Researcher: The target is an EthD domain-containing protein: MIKVTVFYENEEGKSFDFDYYCNTHMPMVQERLTTFGMRYYNVEKGISDADPSAPPIYTAIGYLFFNDVDGVHEGFKTHGRELVGDVPNFTDISPKFLISELIA

The starting design is a nanobody: EVQLVESGGGLVKPGGSLRLSCAASGFTLGSYGNFWFRQAPGKEREFVSAIDWDGDTDYADSVKGRFTISRDNAKNSLYLQMNSLRAEDTAVYYCVTIYRRGGIYNLYWGQGTLVTVSS

The predicted pose of the binder on its target:
């Protein structure tokens, strides 16, 4: 199982629309990428740092789960223009992402 | 400091040409994807063109045949040659890149450059 982790760092003065992300963006991502082997997604809202009194390092984290890495690359090659273009509709945070394999 | 700066926008008559530039500093232009998007007043941002790490290009139907995306690795820059400009091409044009830094991919938007096509 391949995992794409999308990080939205907690940056002062930036915003993140969780309602749009959860109800519009991520369902669209699933719909576009299902035929490329995307199985499901998860969304996390940052709660705190490891210090419970400090704000979270990440405002939000999105996870996309694929059958294989080729599906990730072909899916983003095919639909990336639409997926990238939708980001400003929910955040002005510049996302970062990592492609990894689930091994445990 | 990571910066992605668009330039070359301006006022031009219909049928004219402009060349937009997008210079990256603090990182190497993305091997995963480089894009131009635009946003007209009162409209959503829309895709214009893309070039991937293989040099494969893509264009929105509305600009195909008139616009050409290119990349100059030596200058760490992305370009958009815009010919046969029309009033509907009036927009803020954004450079977007997916680049690798610190072992992860970063999606980064430029500040935008205004193109006005007016008779």
């Amino acid at each position: 199982m391949i995992k794409v982790t999308v990080f939205y760092e907690n940056e002062e003065g930036k915003s993140f629309d969780f309602d749009y992300y959860c109800n519009t963006h991520m369902p669209m991502v699933q719909e576009r990428l299902t035929t490329f082997g995307m199985r499901y997604y998860n969304v996390e809202k940052g709660i705190s740092d490891a210090d419970p009194s400090a704000p979270p390092i990440y405002t939000a984290i999105g996870y996309l789960f694929f059958n294989d890495v080729d599906g990730v690359h072909e899916g983003f090659k095919t639909h990336g223009r639409e997926l990238v273009g939708d980001v400003p509709n929910f955040t002005d945070i510049s996302p970062k992402f990592l492609i990894s394999e689930l091994i445990a | 400091e990571v910066q992605l700066v668009e330039s070359g926008g301006g006022l031009v008559k219909p049928g004219g040409s402009l060349r937009l530039s997008c210079a990256a500093s603090g990182f190497t232009l993305g091997s995963y994807g480089n894009f131009w998007f635009r946003q007209a007043p009162g409209k959503e941002r829309e895709f214009v063109s893309a070039i991937d790490w293989d040099g494969d290009t893509d264009y929105a139907d509305s600009v195909k045949g008139r616009f050409t995306i290119s990349r100059d690795n030596a200058k760490n820059s992305l370009y958009l040659q815009m010919n046969s400009l029309r009033a509907e091409d009036t927009a803020v044009y954004y450079c977007v890149t997916i680049y690798r830094r610190g072992g992860i991919y970063n999606l980064y938007w430029g500040q935008g450059t205004l193109v006005t096509v007016s008779s």

How does it sit on the target?

Modeller: The structures and the effects on binding are all computed, not measured. Numbering runs sequentially along each chain, not by an antibody scheme.

The binder's CDR3 lies along a target strand, with Y105 and L107 making backbone hydrogen bonds to target F97 and P95. Framework residues F37, R45, F47 and W109 cover the target's helical stretch from R81 to P88. In CDR2, D52 and D56 form salt bridges with target K77, and D58 with target R81. In CDR1, Y32 rests against target H73 and F97.

Researcher: What does L107I do in CDR3?

Modeller: Computed binding goes down. The leucine nestles against target V84 and P95 and makes the backbone bond to P95, whereas the isoleucine design has no reliable placement. Branching next to the backbone may fit this spot less well.

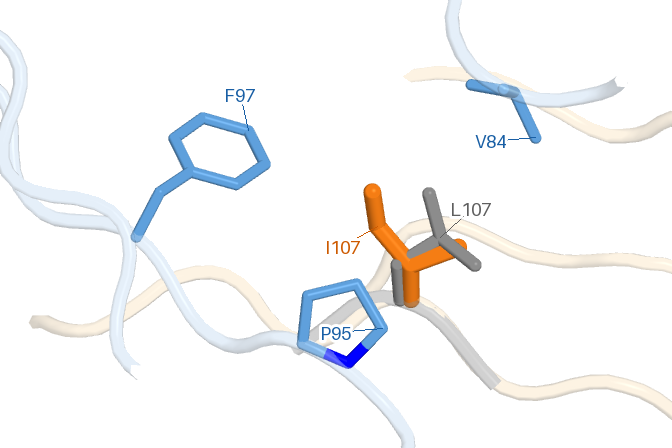
Binder replacement L107I, with the old side chain in gray, the new one in orange, and target V84, P95 and F97 in blue. Only one of the repeated predictions is pictured each time, with dashes for its possible hydrogen bonds; only those that persist from model to model count as bonds in the text.

Researcher: And N106D, next door?

Modeller: It underperforms the start in silico. The asparagine lies against target K96. An acid beside a lysine sounds attractive, but the aspartate design cannot be placed with confidence, so its contacts offer no explanation.

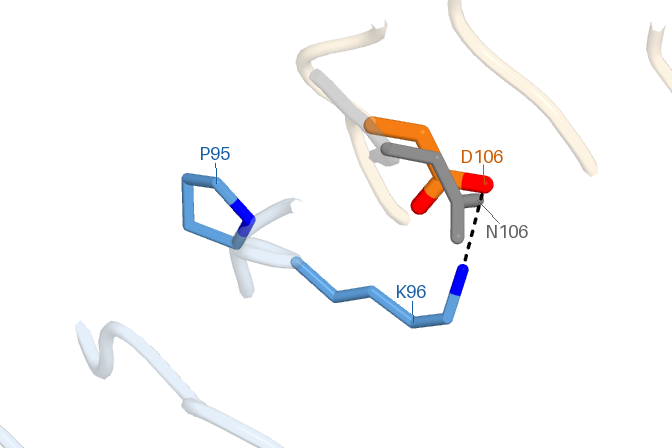
Binder replacement N106D with target P95 and K96.

Researcher: What about N106Y?

Modeller: Computed binding is essentially unchanged, so the start remains the best design so far. Tyrosine leans on target K96 as asparagine does. Elsewhere, binder F35 gains contact with target R81, while binder Y32 loses target F97.

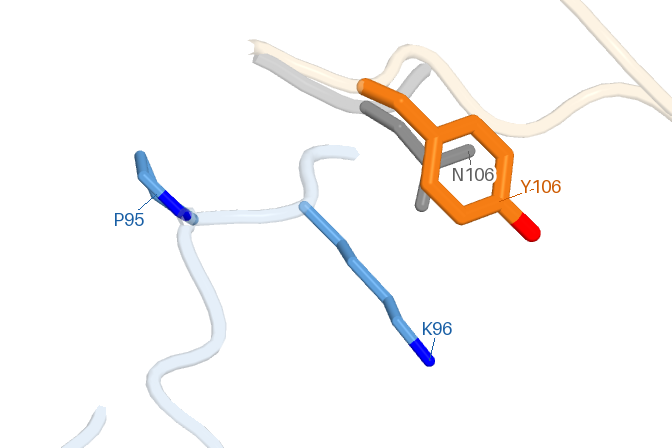
Binder replacement N106Y with target P95 and K96.

Researcher: How does Y105N fare?

Modeller: It is a far poorer predicted binder. The tyrosine both packs against target F97 and bonds to its backbone, and with asparagine no convincing complex emerges. Asparagine could make the same backbone bond, so the missing ring is the likelier cause.

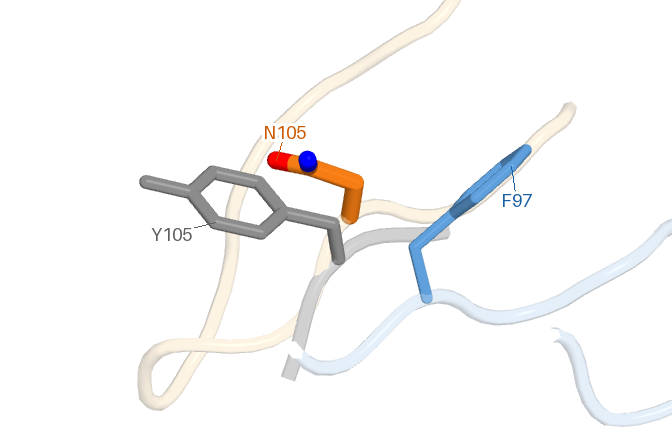
Binder replacement Y105N with target F97.

Researcher: And D58S, in CDR2?

Modeller: The calculation disfavors it. The aspartate pairs with target R81, while the serine design's position is uncertain. A short, neutral side chain cannot form that salt bridge, which probably accounts for the drop.

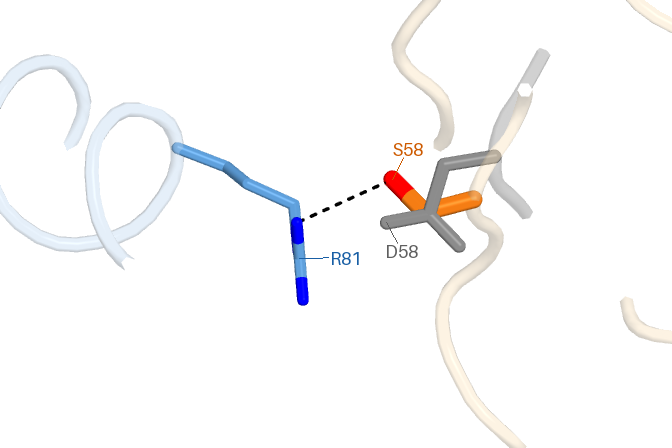
Binder replacement D58S with target R81.

Researcher: What happens with D54E in the same loop?

Modeller: It outperforms the start in silico. The aspartate has no consistent target contact here, but glutamate forms a salt bridge with target K77. Its extra methylene probably makes the lysine easier to reach. This becomes the best design so far, and E54 is carried forward.

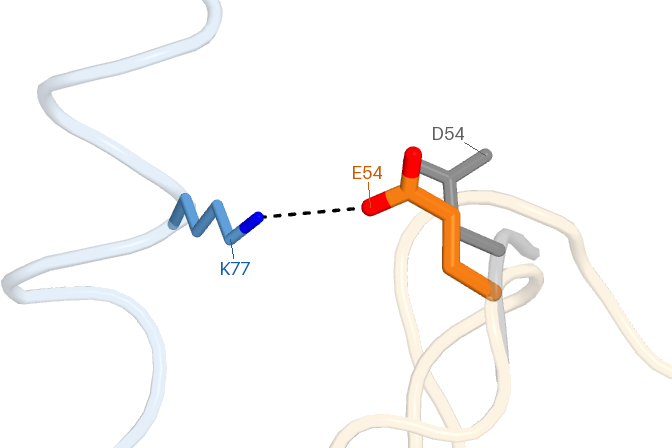
Binder replacement D54E with target K77.

Researcher: On that background, what does Y105I do?

Modeller: Computed binding falls sharply. Tyrosine's packing and backbone bond with target F97 give way to an unresolved binding mode. Being hydrophobic is apparently not enough, and a flat ring may suit this surface better than a branched chain.

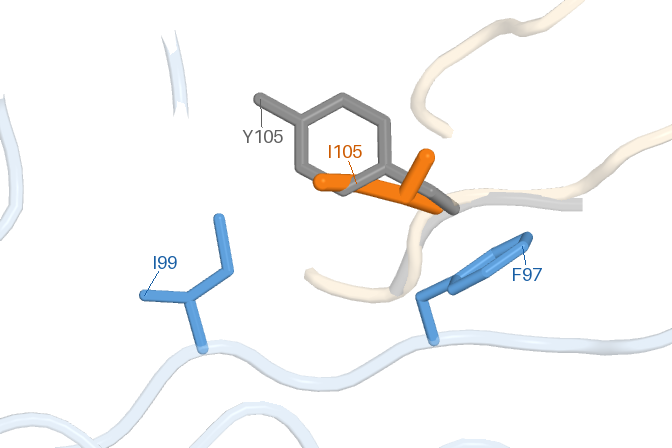
Binder replacement Y105I with target F97 and I99.

Researcher: And V96F, at the base of CDR3?

Modeller: It is strongly disfavored by the calculation. The binder's valine only grazes target V84, and the phenylalanine design has no dependable placement. The much larger ring may crowd the interface or the nanobody's own side chains.

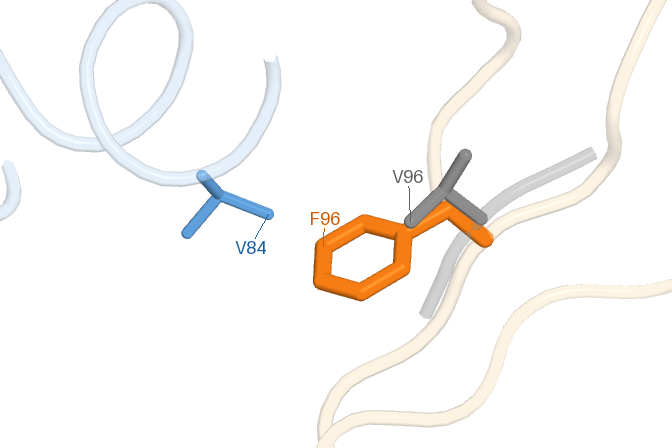
Binder replacement V96F with target V84.

Researcher: What about Y32I, in CDR1?

Modeller: It underperforms in silico by a wide margin. In the best design so far, the tyrosine hydrogen-bonds to target H73 and sits against both H73 and F76. The isoleucine design cannot be positioned reliably, plausibly because it offers neither ring nor hydroxyl.

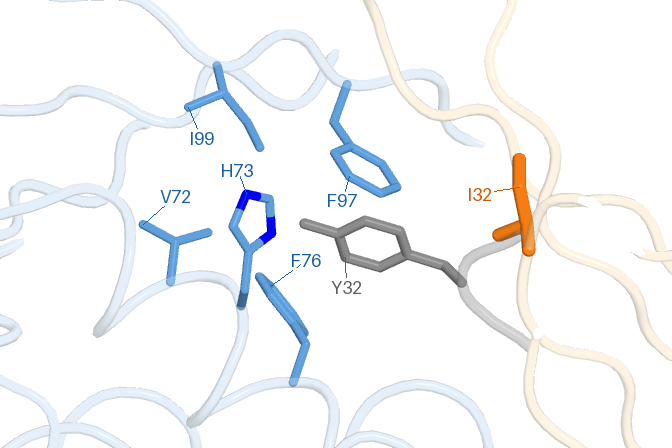
Binder replacement Y32I laid onto the earlier design's pose, with target V72, H73, F76, F97 and I99.

Researcher: How does Y105F fare?

Modeller: It is a better predicted binder. Phenylalanine keeps the backbone bond and packing with target F97 and adds target I99, while binder D56 gains packing against target K77. This nonpolar patch seems to prefer the ring without its hydroxyl. F105 joins E54 in the best design so far.

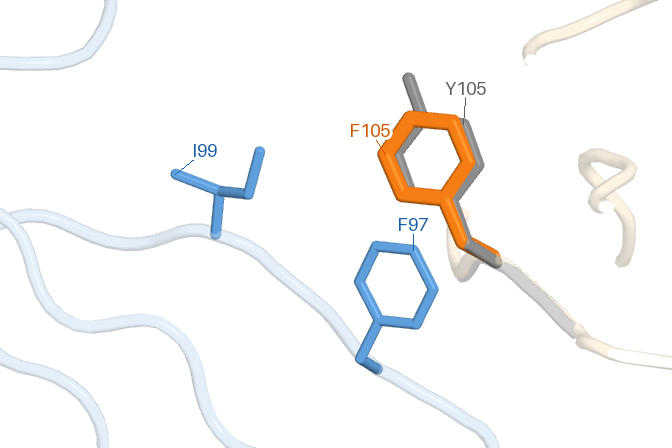
Binder replacement Y105F with target F97 and I99.

Researcher: What does N106Y do with those two in place?

Modeller: Computed binding goes down this time. Both asparagine and tyrosine rest on target K96, so the contacts do not explain it. A replacement that is neutral in one background can carry a cost in another.

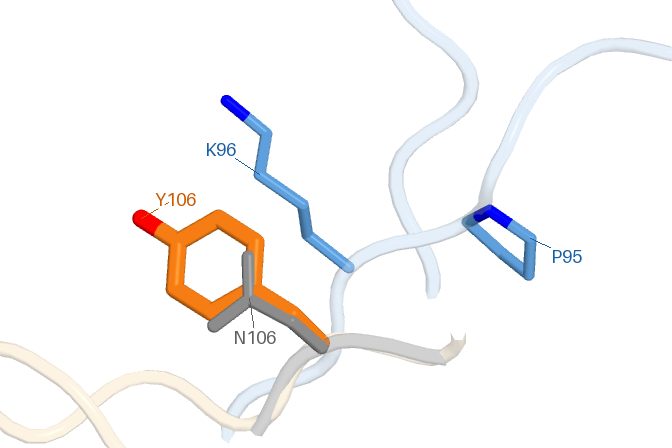
Binder replacement N106Y with target P95 and K96.

Researcher: And D58E?

Modeller: The calculation disfavors it. Glutamate retains the salt bridge with target R81 and adds packing there, but binder D56 stops packing against target K77. Since the charge is unchanged, the extra length may be shifting the loop.

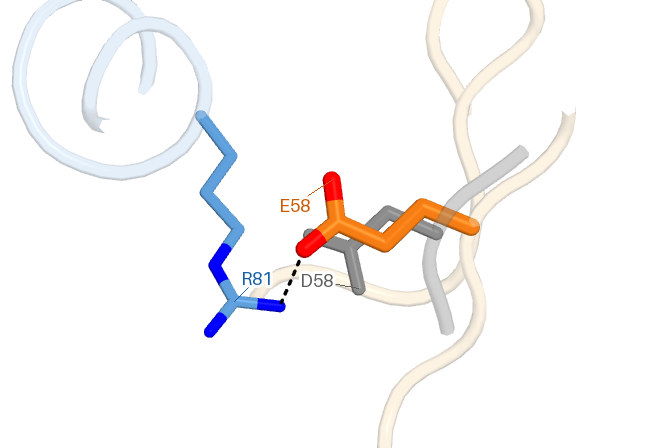
Binder replacement D58E with target R81.

Researcher: What about D58P?

Modeller: That design is a poorer predicted binder. Proline touches target R81 but gives up the salt bridge. Binder W109 gains target G85, while binder Y32 loses its hydrogen bond to target H73 and its packing with H73 and F76. Together, the replacements at 58 suggest that both charge and length matter.

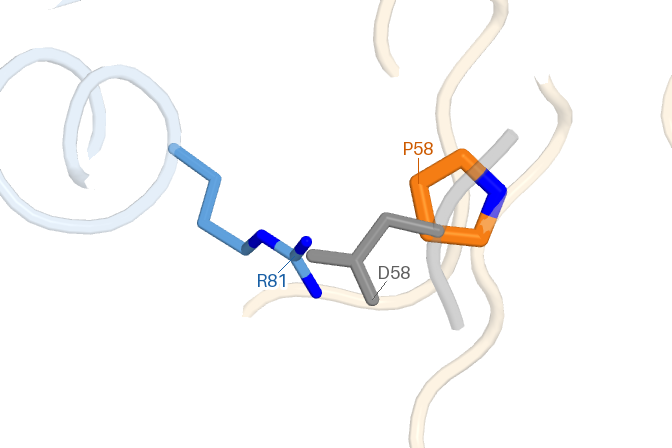
Binder replacement D58P with target R81.

Researcher: What happens with E54D, restoring the starting residue?

Modeller: It underperforms the best design so far in silico. Here aspartate also forms a salt bridge with target K77, so that bridge alone cannot explain glutamate's advantage. Packing is lost between binder D56 and target K77, and between binder I104 and target L98. Perhaps the shorter acid reaches the lysine only at a cost elsewhere.

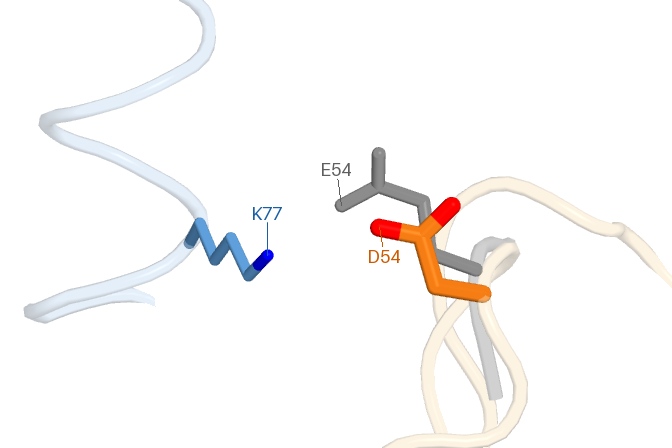
Binder replacement E54D with target K77.

Researcher: And D52E?

Modeller: Computed binding drops steeply. The aspartate's salt bridge with target K77 disappears, and glutamate merely brushes target K77 and R81. Binder Y32 also loses its hold on target H73 and F76. New contacts from binder F35 and D58 to target R81, and from binder I104 to target F97, evidently do not compensate. There may be too little room for the longer acid.

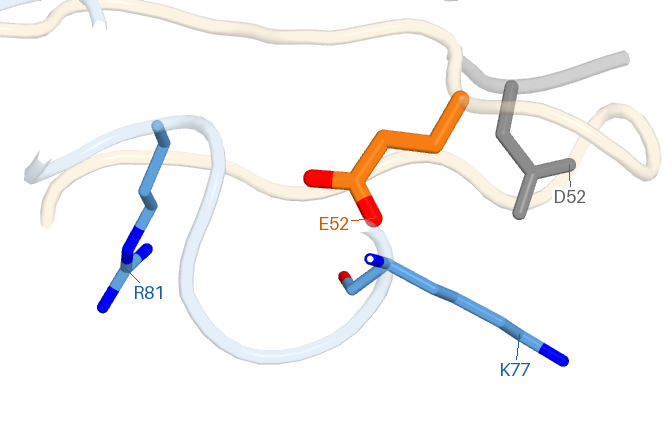
Binder replacement D52E with target K77 and R81.

Researcher: What does G33L do in CDR1?

Modeller: The calculation favors it, and it is kept. Glycine makes no lasting contact, whereas leucine settles against target F76. Binder D52, I98 and L107 also gain packing against target K77, V84 and V87, respectively. The leucine probably fills a gap beside the aromatic ring and helps the surrounding interface close up.

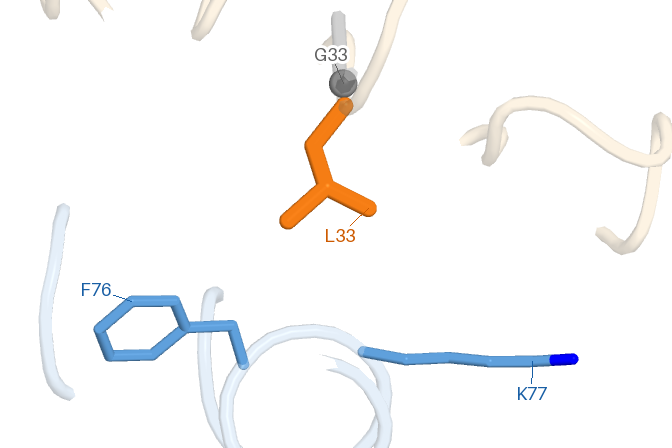
Binder replacement G33L with target F76 and K77.

Researcher: Which design is best overall?

Modeller: The one carrying G33L, D54E and Y105F. It is a far better predicted binder than the start, and its interface is modelled with confidence.

Its sequence is: EVQLVESGGGLVKPGGSLRLSCAASGFTLGSYLNFWFRQAPGKEREFVSAIDWEGDTDYADSVKGRFTISRDNAKNSLYLQMNSLRAEDTAVYYCVTIYRRGGIFNLYWGQGTLVTVSS

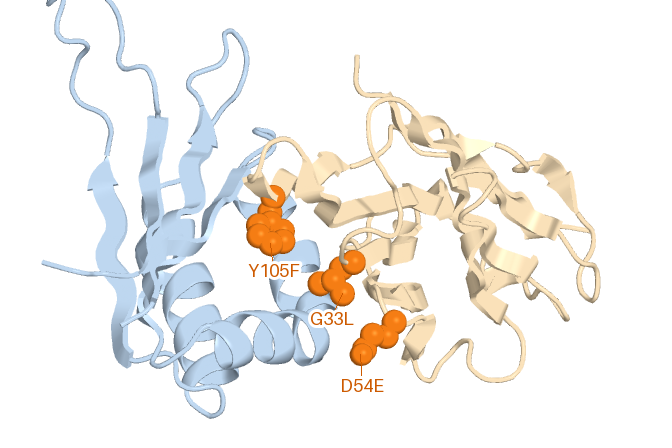
The whole final complex, with the target in pale blue, the binder in pale orange, and side chains that differ from the start as orange spheres.

Researcher: So what does this target want from a binder?

Modeller: The predictions favor a CDR3 that pairs with the target backbone at P95 and F97 while covering the nonpolar side chains nearby. That means an aromatic ring at binder 105, preferably phenylalanine, and leucine at 107. In CDR1, they favor tyrosine at 32 for target H73 and F76, and leucine at 33 for target F76.

Opposite target K77 and R81, they favor acids of particular lengths: aspartate at binder 52 and 58, and glutamate at 54. Binder D56 adds another salt bridge, and binder F35, F37, F47 and W109 cover the helical surface, though no replacement tests those positions.

The largest predicted losses come from removing the ring at binder 32 or 105, putting a bulky ring at 96, or lengthening the acid at 52. The predictions also argue against isoleucine at 107, dropping the charge at 58, and aspartate or tyrosine at 106.